# Side-chain swaps in a minibinder against a DUF503 protein

The starting design was a 94-residue helical minibinder aimed at a DUF503 domain-containing protein from Desulfuromonadales.

Target sequence: MVVGVLRLDIRLYDTQSLKQKRSQVNKITARLRSRYPVSVAEVGCQDLLQRAVIGLSMTAGSESQLESVFHKVESEIESCGFAELLDTDVEFLHYGEDFS

Starting binder: MSEELRRVMEEAAELVRRERELLAQAPHTELERDILGKIARHLRILNEALRLAAEAGPEAEKVYLKLAKKFKAKARYAISFGERVIAKRRRAEQ

A model of the two together, with the target as the first chain:
Amino acid sequence: MVVGVLRLDIRLYDTQSLKQKRSQVNKITARLRSRYPVSVAEVGCQDLLQRAVIGLSMTAGSESQLESVFHKVESEIESCGFAELLDTDVEFLHYGEDFS
Amino acid sequence: MSEELRRVMEEAAELVRRERELLAQAPHTELERDILGKIARHLRILNEALRLAAEAGPEAEKVYLKLAKKFKAKARYAISFGERVIAKRRRAEQ
């Protein structure tokens, strides 16, 4: 069993209020939650208008399966028209296989 | 040297080749330079962990190999991101 954790540092264009920013971030996280088997939330830069940090996690059988989904998640963000990825960071946590 | 260590060393060499290809696609934007800096840091840690694993006895090899696998995944992931960013920029220059 492998748990993948992905941290996404995002630039948001043309946000003029925290209310508008929250709406844009909610569009991103809701779309990701509906399309992929991920747990997702905004986890940083909550008080900045043009930045957000999104954290997500997923469980799968291999790192390869996780990376495939994570690249699709990144593509969703890059294609939404109001956000740009500035950084990504990944960690894979292995469980159960260490006891064999 | 364990078979698993050999396998990770081969994968690391492939990641270094992919990094070289990205470096050769200069000039880079500021975003691309930031990504390349992160790749270089991850590969440095990966290669150091592999060197230590190769010099270690059987028990210490396990520790350094676990560290190497972590940074192999980080480097591979960052390289894939850099490849997409640079490819997208080159298409836009058409």
């Amino acid at each position: 069993m492998v748990v993948g954790v992905l941290r996404l540092d995002i630039r948001l264009y043309d946000t003029q209020s925290l209310k508008q920013k929250r709406s844009q971030v909610n569009k991103i996280t809701a779309r990701l939650r509906s399309r992929y088997p991920v747990s997702v939330a905004e986890v940083g830069c909550q008080d900045l208008l043009q930045r957000a940090v999104i954290g997500l996690s997923m469980t799968a059988g291999s790192e390869s399966q996780l990376e495939s989904v994570f690249h699709k998640v990144e593509s969703e963000i890059e294609s939404c028209g109001f956000a740009e990825l500035l950084d990504t960071d990944v960690e894979f946590l292995h469980y159960g296989e260490d006891f064999s | 040297m364990s078979e698993e260590l050999r396998r990770v060393m081969e994968e690391a060499a492939e990641l270094v080749r992919r990094e070289r290809e990205l470096l050769a696609q200069a000039p880079h934007t500021e975003l691309e330079r930031d990504i390349l800096g992160k790749i270089a840091r991850h590969l440095r840690i990966l290669n150091e962990a592999l060197r230590l694993a190769a010099e270690a006895g059987p028990e210490a090899e396990k520790v350094y190999l676990k560290l190497a696998k972590k940074f192999k995944a980080k480097a591979r992931y960052a390289i894939s991101f850099g490849e997409r960013v640079i490819a997208k920029r080159r298409r836009a220059e058409q």

The binder's third helix lay across an acidic target helix, running through Glu67, Glu74 and Glu78, and the neighboring strand from Leu85 to Phe92. Its second helix added Leu31 and Lys38 along that strand.

All structures and binding effects here were computed, and none was tested experimentally. Each mutant was built from and compared with the best design up to that point, called the reference.

## Lys70 to Arg

Binder Lys70 packed against target Glu91 and formed a salt bridge with it. Predicted binding after the swap was better than that of the starting design, so Arg70 was kept. The salt bridge persisted, and binder Lys74 now reached Glu91 too. Arginine's broad charged tip may have let them share the carboxylate.

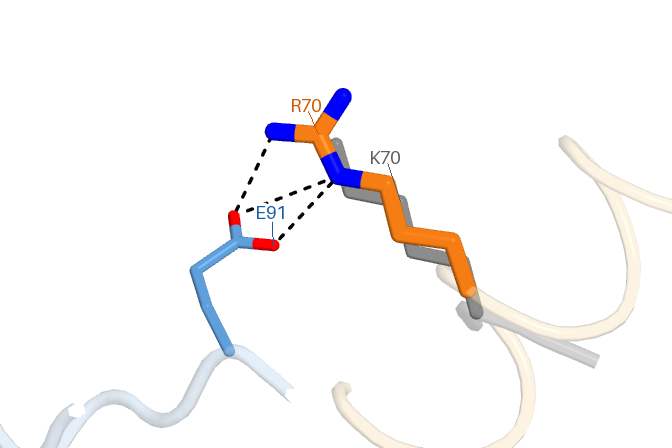
Lys70 to Arg beside target Glu91, with the old side chain gray, the new one orange and target residues blue. In every panel, a dashed line is a polar contact in that particular model; the text counts only contacts that most of the models share.

## Leu31 to Phe, Ala73 to Val, Lys74 to His, Tyr77 to Gln

Leu31 touched target Leu86, Ala73 touched Phe92, Lys74 paired with Asp89 and Glu91, and Tyr77 lay between the target's helix and strand. Relative to the reference, these swaps made the predicted interaction far weaker. No reliable pose emerged. Losing Lys74's charge could have contributed, but no swap was isolated.

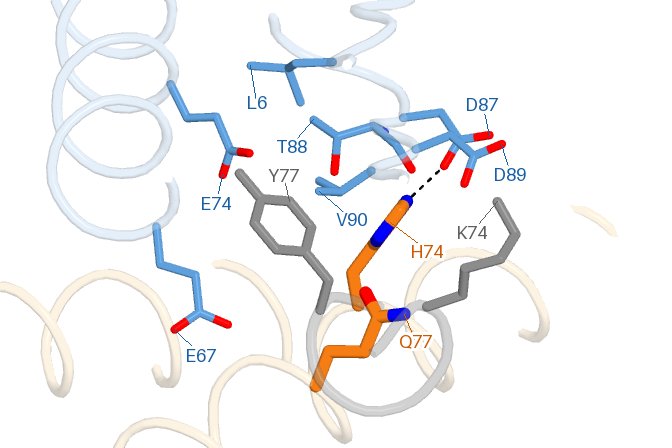
Tyr77 to Gln and Lys74 to His, with target Leu6, Glu67, Glu74, Asp89 and Val90.

## Lys38 to Arg, Lys74 to Asp, Phe81 to Leu, Arg84 to Phe

Lys38, Lys74 and Arg84 all paired with target acids, while Phe81 covered the strand from Leu85 to Thr88. Following these swaps, the binder was predicted to bind far more weakly. Its placement became uncertain. An aspartate facing target Asp89 and Glu91 would plausibly be repelled, though the other changes may have mattered too.

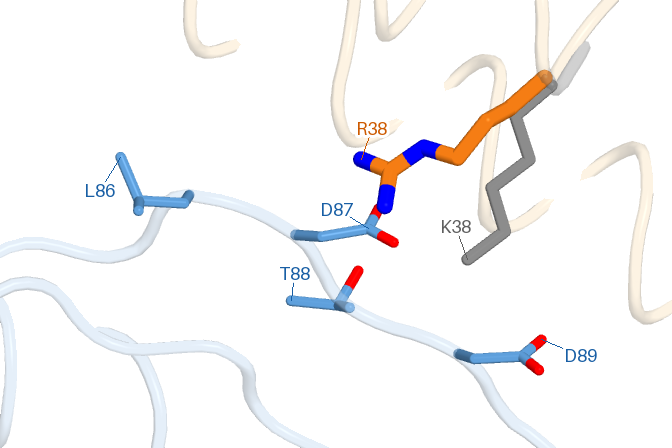
Lys38 to Arg, overlaid on the earlier pose, near target Leu86, Asp87, Thr88 and Asp89.

## Ser80 to Arg

Ser80, on the third helix, had no consistent target contact. With arginine there, modeled binding was comparable, and the reference stood. Arg80 packed against and hydrogen-bonded to target His71, apparently adding little.

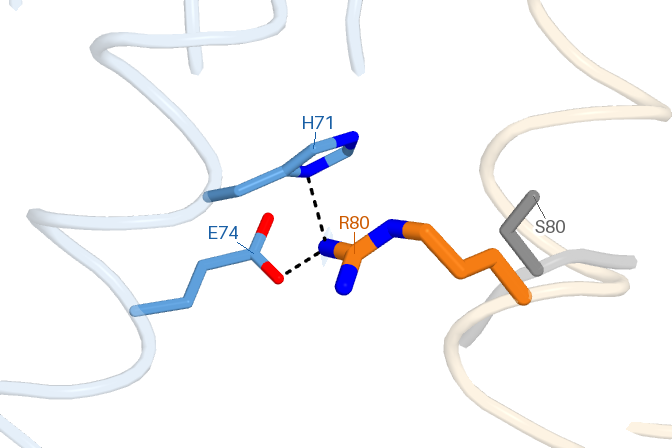
Ser80 to Arg near target His71 and Glu74.

## Lys88 to Arg

Lys88, late in the third helix, formed a salt bridge with target Glu78. The mutant was expected to roughly equal the reference and was not kept. Arg88 preserved the pairing and binder Arg84 joined it, suggesting that either positive side chain would serve.

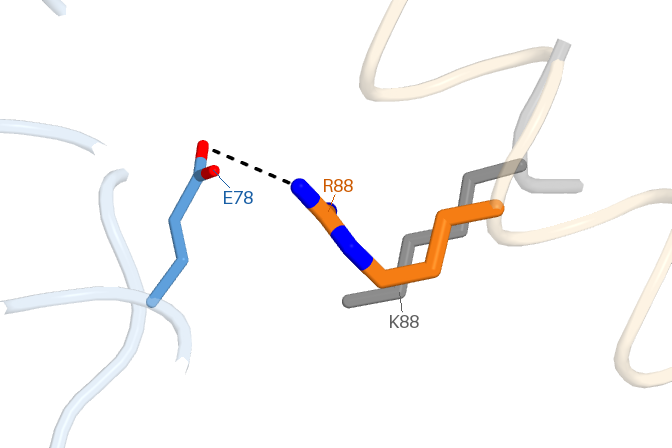
Lys88 to Arg beside target Glu78.

## Leu31 to Phe, Arg70 to Tyr, Arg76 to Gln, Arg84 to Gln

Leu31 rested on target Leu86, and the arginines paired with Glu91, with Glu63 and Glu67, and with Glu74, respectively. Predicted binding was far worse than that of the reference. The model settled on no clear pose, perhaps because so much positive charge had been removed opposite an acidic surface.

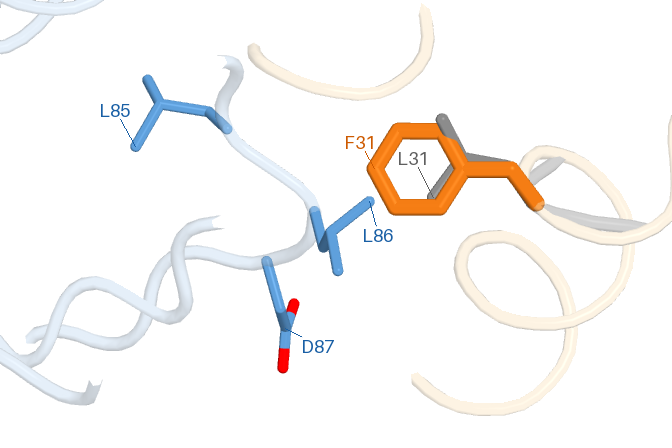
Leu31 to Phe, overlaid on the earlier pose, near target Leu85, Leu86 and Asp87.

## Lys88 to Tyr

This swap replaced the lysine paired with target Glu78 by a neutral aromatic. It made the modeled interaction far weaker. No dependable pose remained. Lost charge or awkward bulk may have been responsible, but the contacts alone did not explain so large a drop.

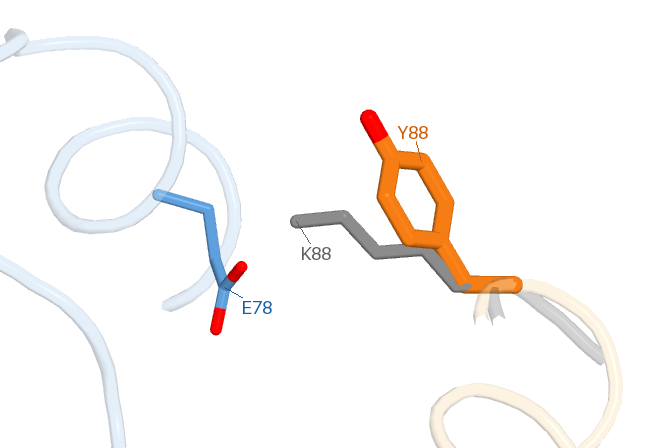
Lys88 to Tyr, overlaid on the earlier pose, beside target Glu78.

## Phe81 to Trp

Phe81 lay on the target strand from Leu85 to Thr88. Following the swap, the binder was predicted to bind more strongly, and this became the reference. Trp81 covered the same residues, probably burying more surface with its larger ring. The gain came despite binder Leu31 losing its packing on Leu86 and Lys88 its salt bridge to Glu78.

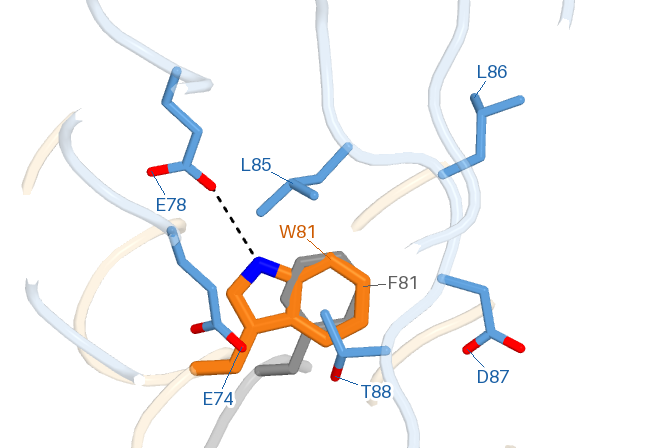
Phe81 to Trp, with target Glu74, Glu78 and Leu85 through Thr88.

## Tyr77 to Met

Tyr77 touched target Leu6, Glu67, Phe70, His71 and Val90 and hydrogen-bonded to Glu74. With methionine, modeled binding was better, and Met77 was carried forward. It packed against Glu67, Phe70, His71 and Val90 without that hydrogen bond, and binder Arg84 lost its bond to His71. A slimmer side chain may have fit more comfortably, since the contacts showed no obvious gain.

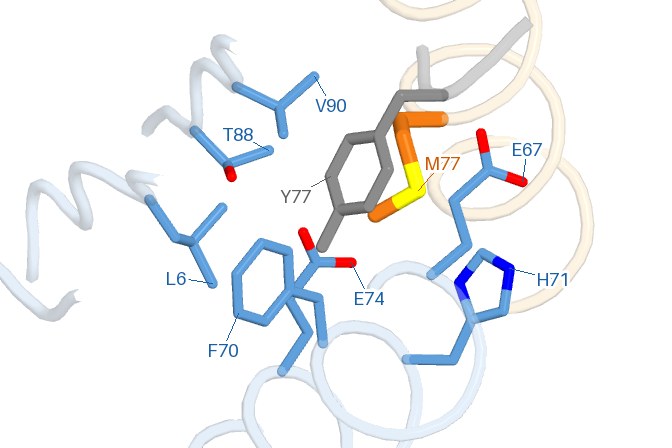
Tyr77 to Met among target Leu6, Glu67, Phe70, His71, Glu74 and Val90.

## Leu31 to Trp, Arg70 to Lys, Met77 to Tyr, Arg84 to Asn

Leu31 only grazed the target strand, Arg70 paired with Glu91, Met77 sat between helix and strand, and Arg84 bridged Glu74 and Glu78. The mutant was expected to fall far short of the reference. Trp31 hydrogen-bonded to the backbone of target Leu85 and Tyr77 regained its bond to Glu74, but Asn84 had no lasting contact. Undoing earlier favorable swaps while losing Arg84's salt bridges probably added up.

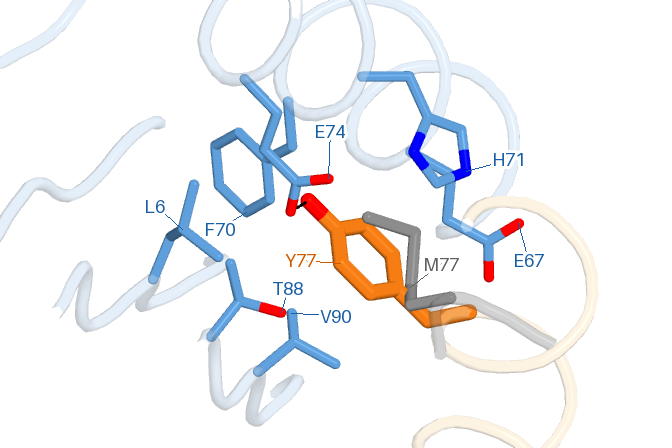
Met77 to Tyr among target Leu6, Glu67, Phe70, His71, Glu74 and Val90.

## Lys88 to Arg, alongside Met77 and Trp81

Lys88 now hydrogen-bonded to the backbone of target Glu78. Predicted binding after the swap was on par with the reference, which was retained. Arg88 scarcely reached Glu78, suggesting that the backbone bond was worth little.

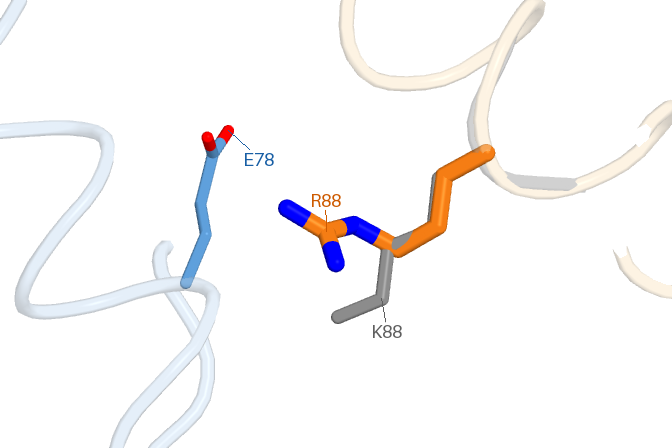
Lys88 to Arg next to target Glu78.

## His42 to Asn, Met77 to His, Ser80 to Arg, Lys88 to Arg

His42, on the second helix, had no regular target contact. Met77 sat against target Glu67, Phe70, His71 and Val90, Ser80 brushed His71, and Lys88 met the Glu78 backbone. Together, the swaps made the predicted interaction stronger, and all four entered the reference.

His77 packed against target Glu67 and Thr88 through Val90 and hydrogen-bonded to Glu74. Arg80 took over Glu67 from binder Arg76, Arg88 paired with Glu78, and Asn42 stayed out of contact. Histidine may have combined a compact fit with a polar bond, but no swap could be credited individually.

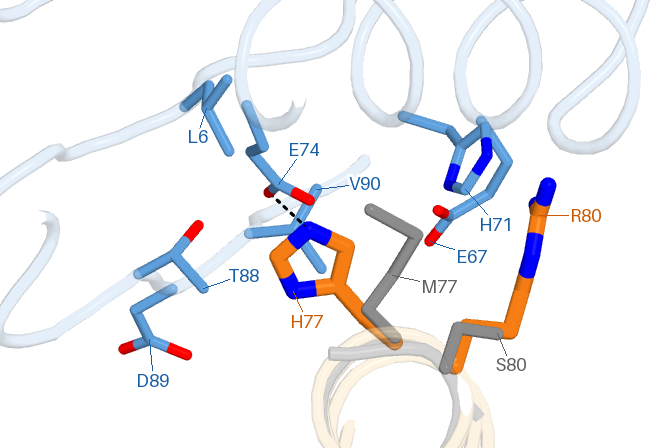
Met77 to His and Ser80 to Arg, with target Glu67, His71, Glu74, Thr88, Asp89 and Val90.

## Trp81 to Arg

Trp81 covered target Leu85 through Thr88 and by now also hydrogen-bonded to Glu78. Following the swap, the binder was predicted to bind more weakly. Arg81 paired with Glu78 and bonded to the Leu85 backbone, but no longer packed on Leu86 or Asp87. Broad ring contact seemed more valuable here than another charge.

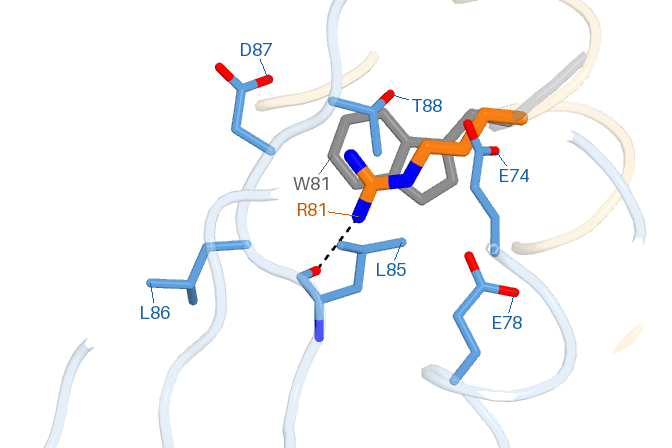
Trp81 to Arg, with target Glu74, Glu78 and Leu85 through Thr88.

## Arg70 to Tyr, Lys74 to Ala, Arg84 to Ile, Arg88 to Ala

Between them, these basic residues paired with target Glu91, Asp89, Glu74 and Glu78. With all four replaced, modeled binding was far poorer. The binder could not be placed reliably, probably because charge pairing was stripped from both ends of the interface.

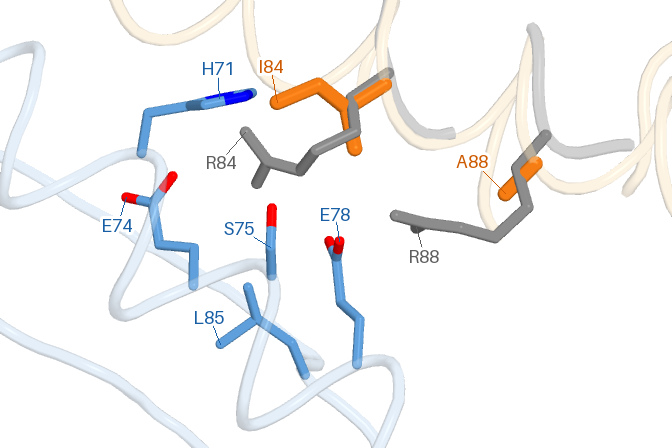
Arg84 to Ile and Arg88 to Ala, overlaid on the earlier pose, near target His71, Glu74 and Glu78.

## Lys74 to Ile

Lys74 bridged target Asp89 and Glu91 and hydrogen-bonded to the Val90 backbone. The mutant was expected to fall short of the reference. Ile74 merely grazed Val90, and binder Lys38 lost its bond to the Thr88 backbone. A branched hydrocarbon evidently could not replace a long, charged hydrogen-bond donor.

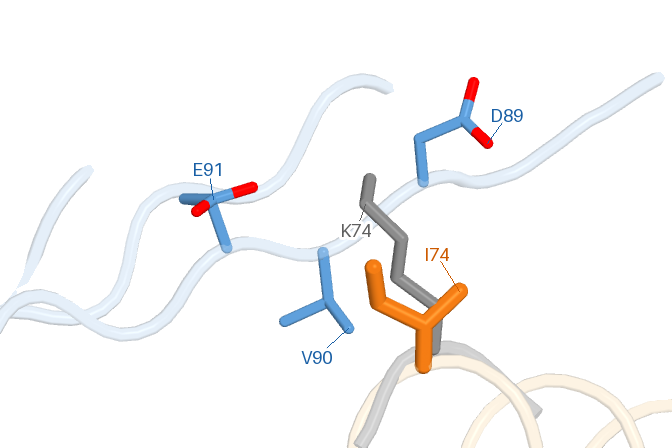
Lys74 to Ile facing target Asp89, Val90 and Glu91.

## Arg80 to Leu

Arg80 formed a salt bridge with target Glu67. Predicted binding with leucine was on par with the reference, so Arg80 stayed. Leu80 packed against Glu67 instead, suggesting that charge was optional here.

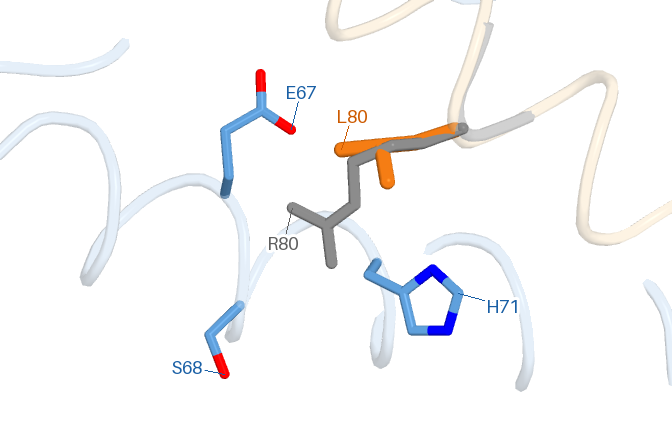
Arg80 to Leu near target Glu67, Ser68 and His71.

## Arg88 to Lys

Arg88 paired with target Glu78. Restoring lysine made the modeled interaction neither clearly stronger nor weaker, and the reference held. Lys88 bonded to the Glu78 backbone, and the two basic residues again looked interchangeable.

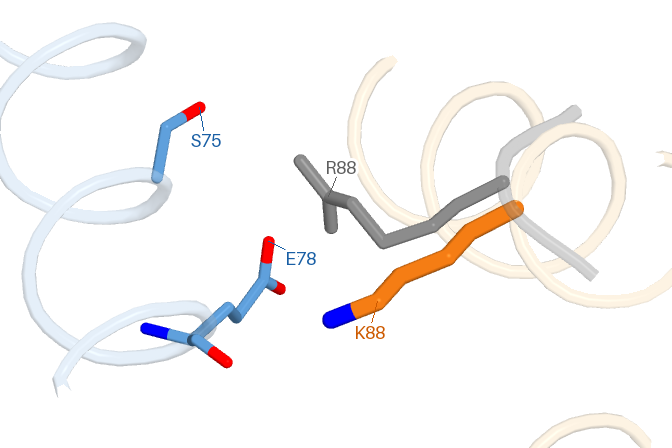
Arg88 to Lys near target Ser75 and Glu78.

## Arg70 to Tyr

Arg70 shared target Glu91 with binder Lys74. Following the swap, the binder was predicted to bind more weakly. Tyr70 only packed against Glu91, and Lys74 lost its salt bridge there too. Binder Arg76 regained Glu67, but that apparently did not make up for leaving Glu91 unpaired.

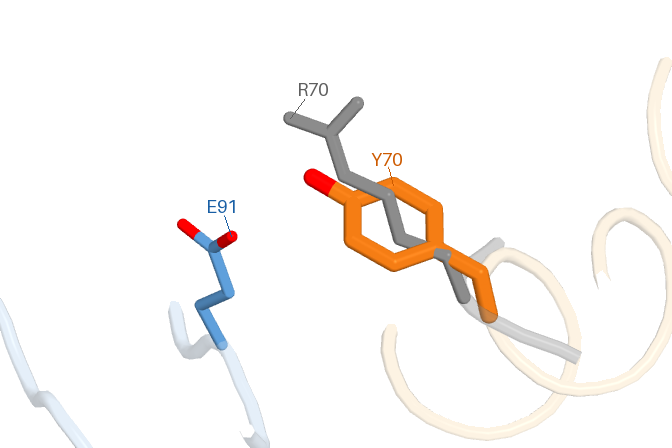
Arg70 to Tyr beside target Glu91.

## Lys74 to Gly

This swap removed the side chain that engaged target Asp89, Glu91 and the Val90 backbone. Modeled binding was far poorer. No convincing pose was found. Glycine also tends to destabilize helices, which may explain why it fared worse than isoleucine.

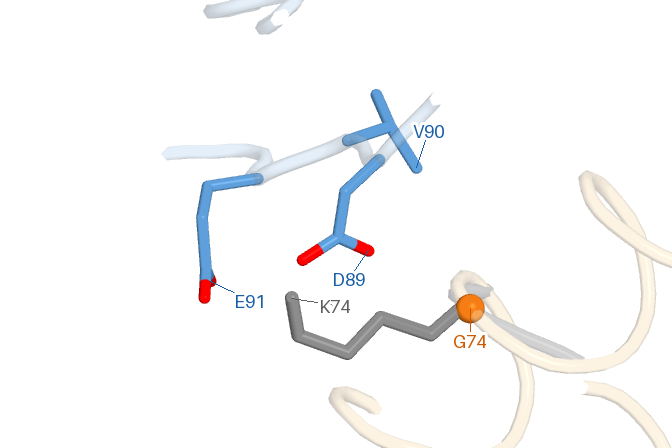
Lys74 to Gly, overlaid on the earlier pose, facing target Asp89, Val90 and Glu91.

## What the target wants from a binder

The best design carried Asn42, Arg70, His77, Arg80, Trp81 and Arg88. It was predicted to bind far better than the start, with a confidently modeled interface.

Final binder: MSEELRRVMEEAAELVRRERELLAQAPHTELERDILGKIARNLRILNEALRLAAEAGPEAEKVYLKLAKRFKAKARHAIRWGERVIARRRRAEQ

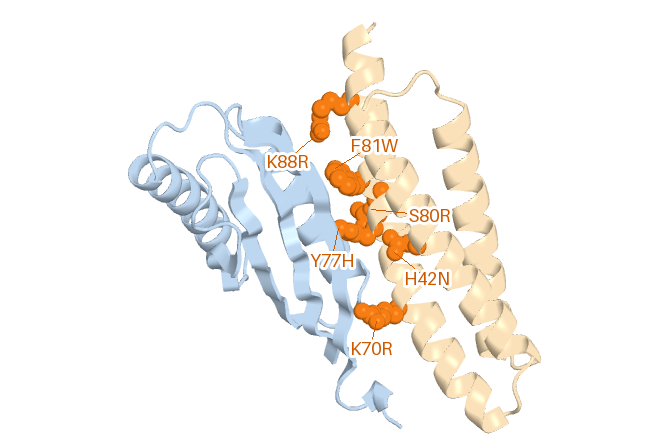
The final complex, with the target pale blue, the binder pale orange and side chains that differ from the start as orange spheres.

The predictions favored a helix with a central packing patch flanked by positive charge. Binder Arg70 and Lys74 suited the acidic strand around target Asp89 and Glu91. Binder Lys38 on that strand, Ala73 against target Phe92, and Arg84 opposite target Glu74 and Glu78 also contributed contacts, though none was changed alone.

In the center, the models favored tryptophan at binder position 81, spread over target Leu85 to Thr88. Position 77 did better with something slimmer than tyrosine: methionine by itself, or histidine with its accompanying swaps. Position 88 accepted lysine or arginine, while position 80 tolerated serine, arginine or leucine.

The predictions argued against tyrosine at 70 or 88, isoleucine or glycine at 74, arginine in place of Trp81, and removing several basic residues at once.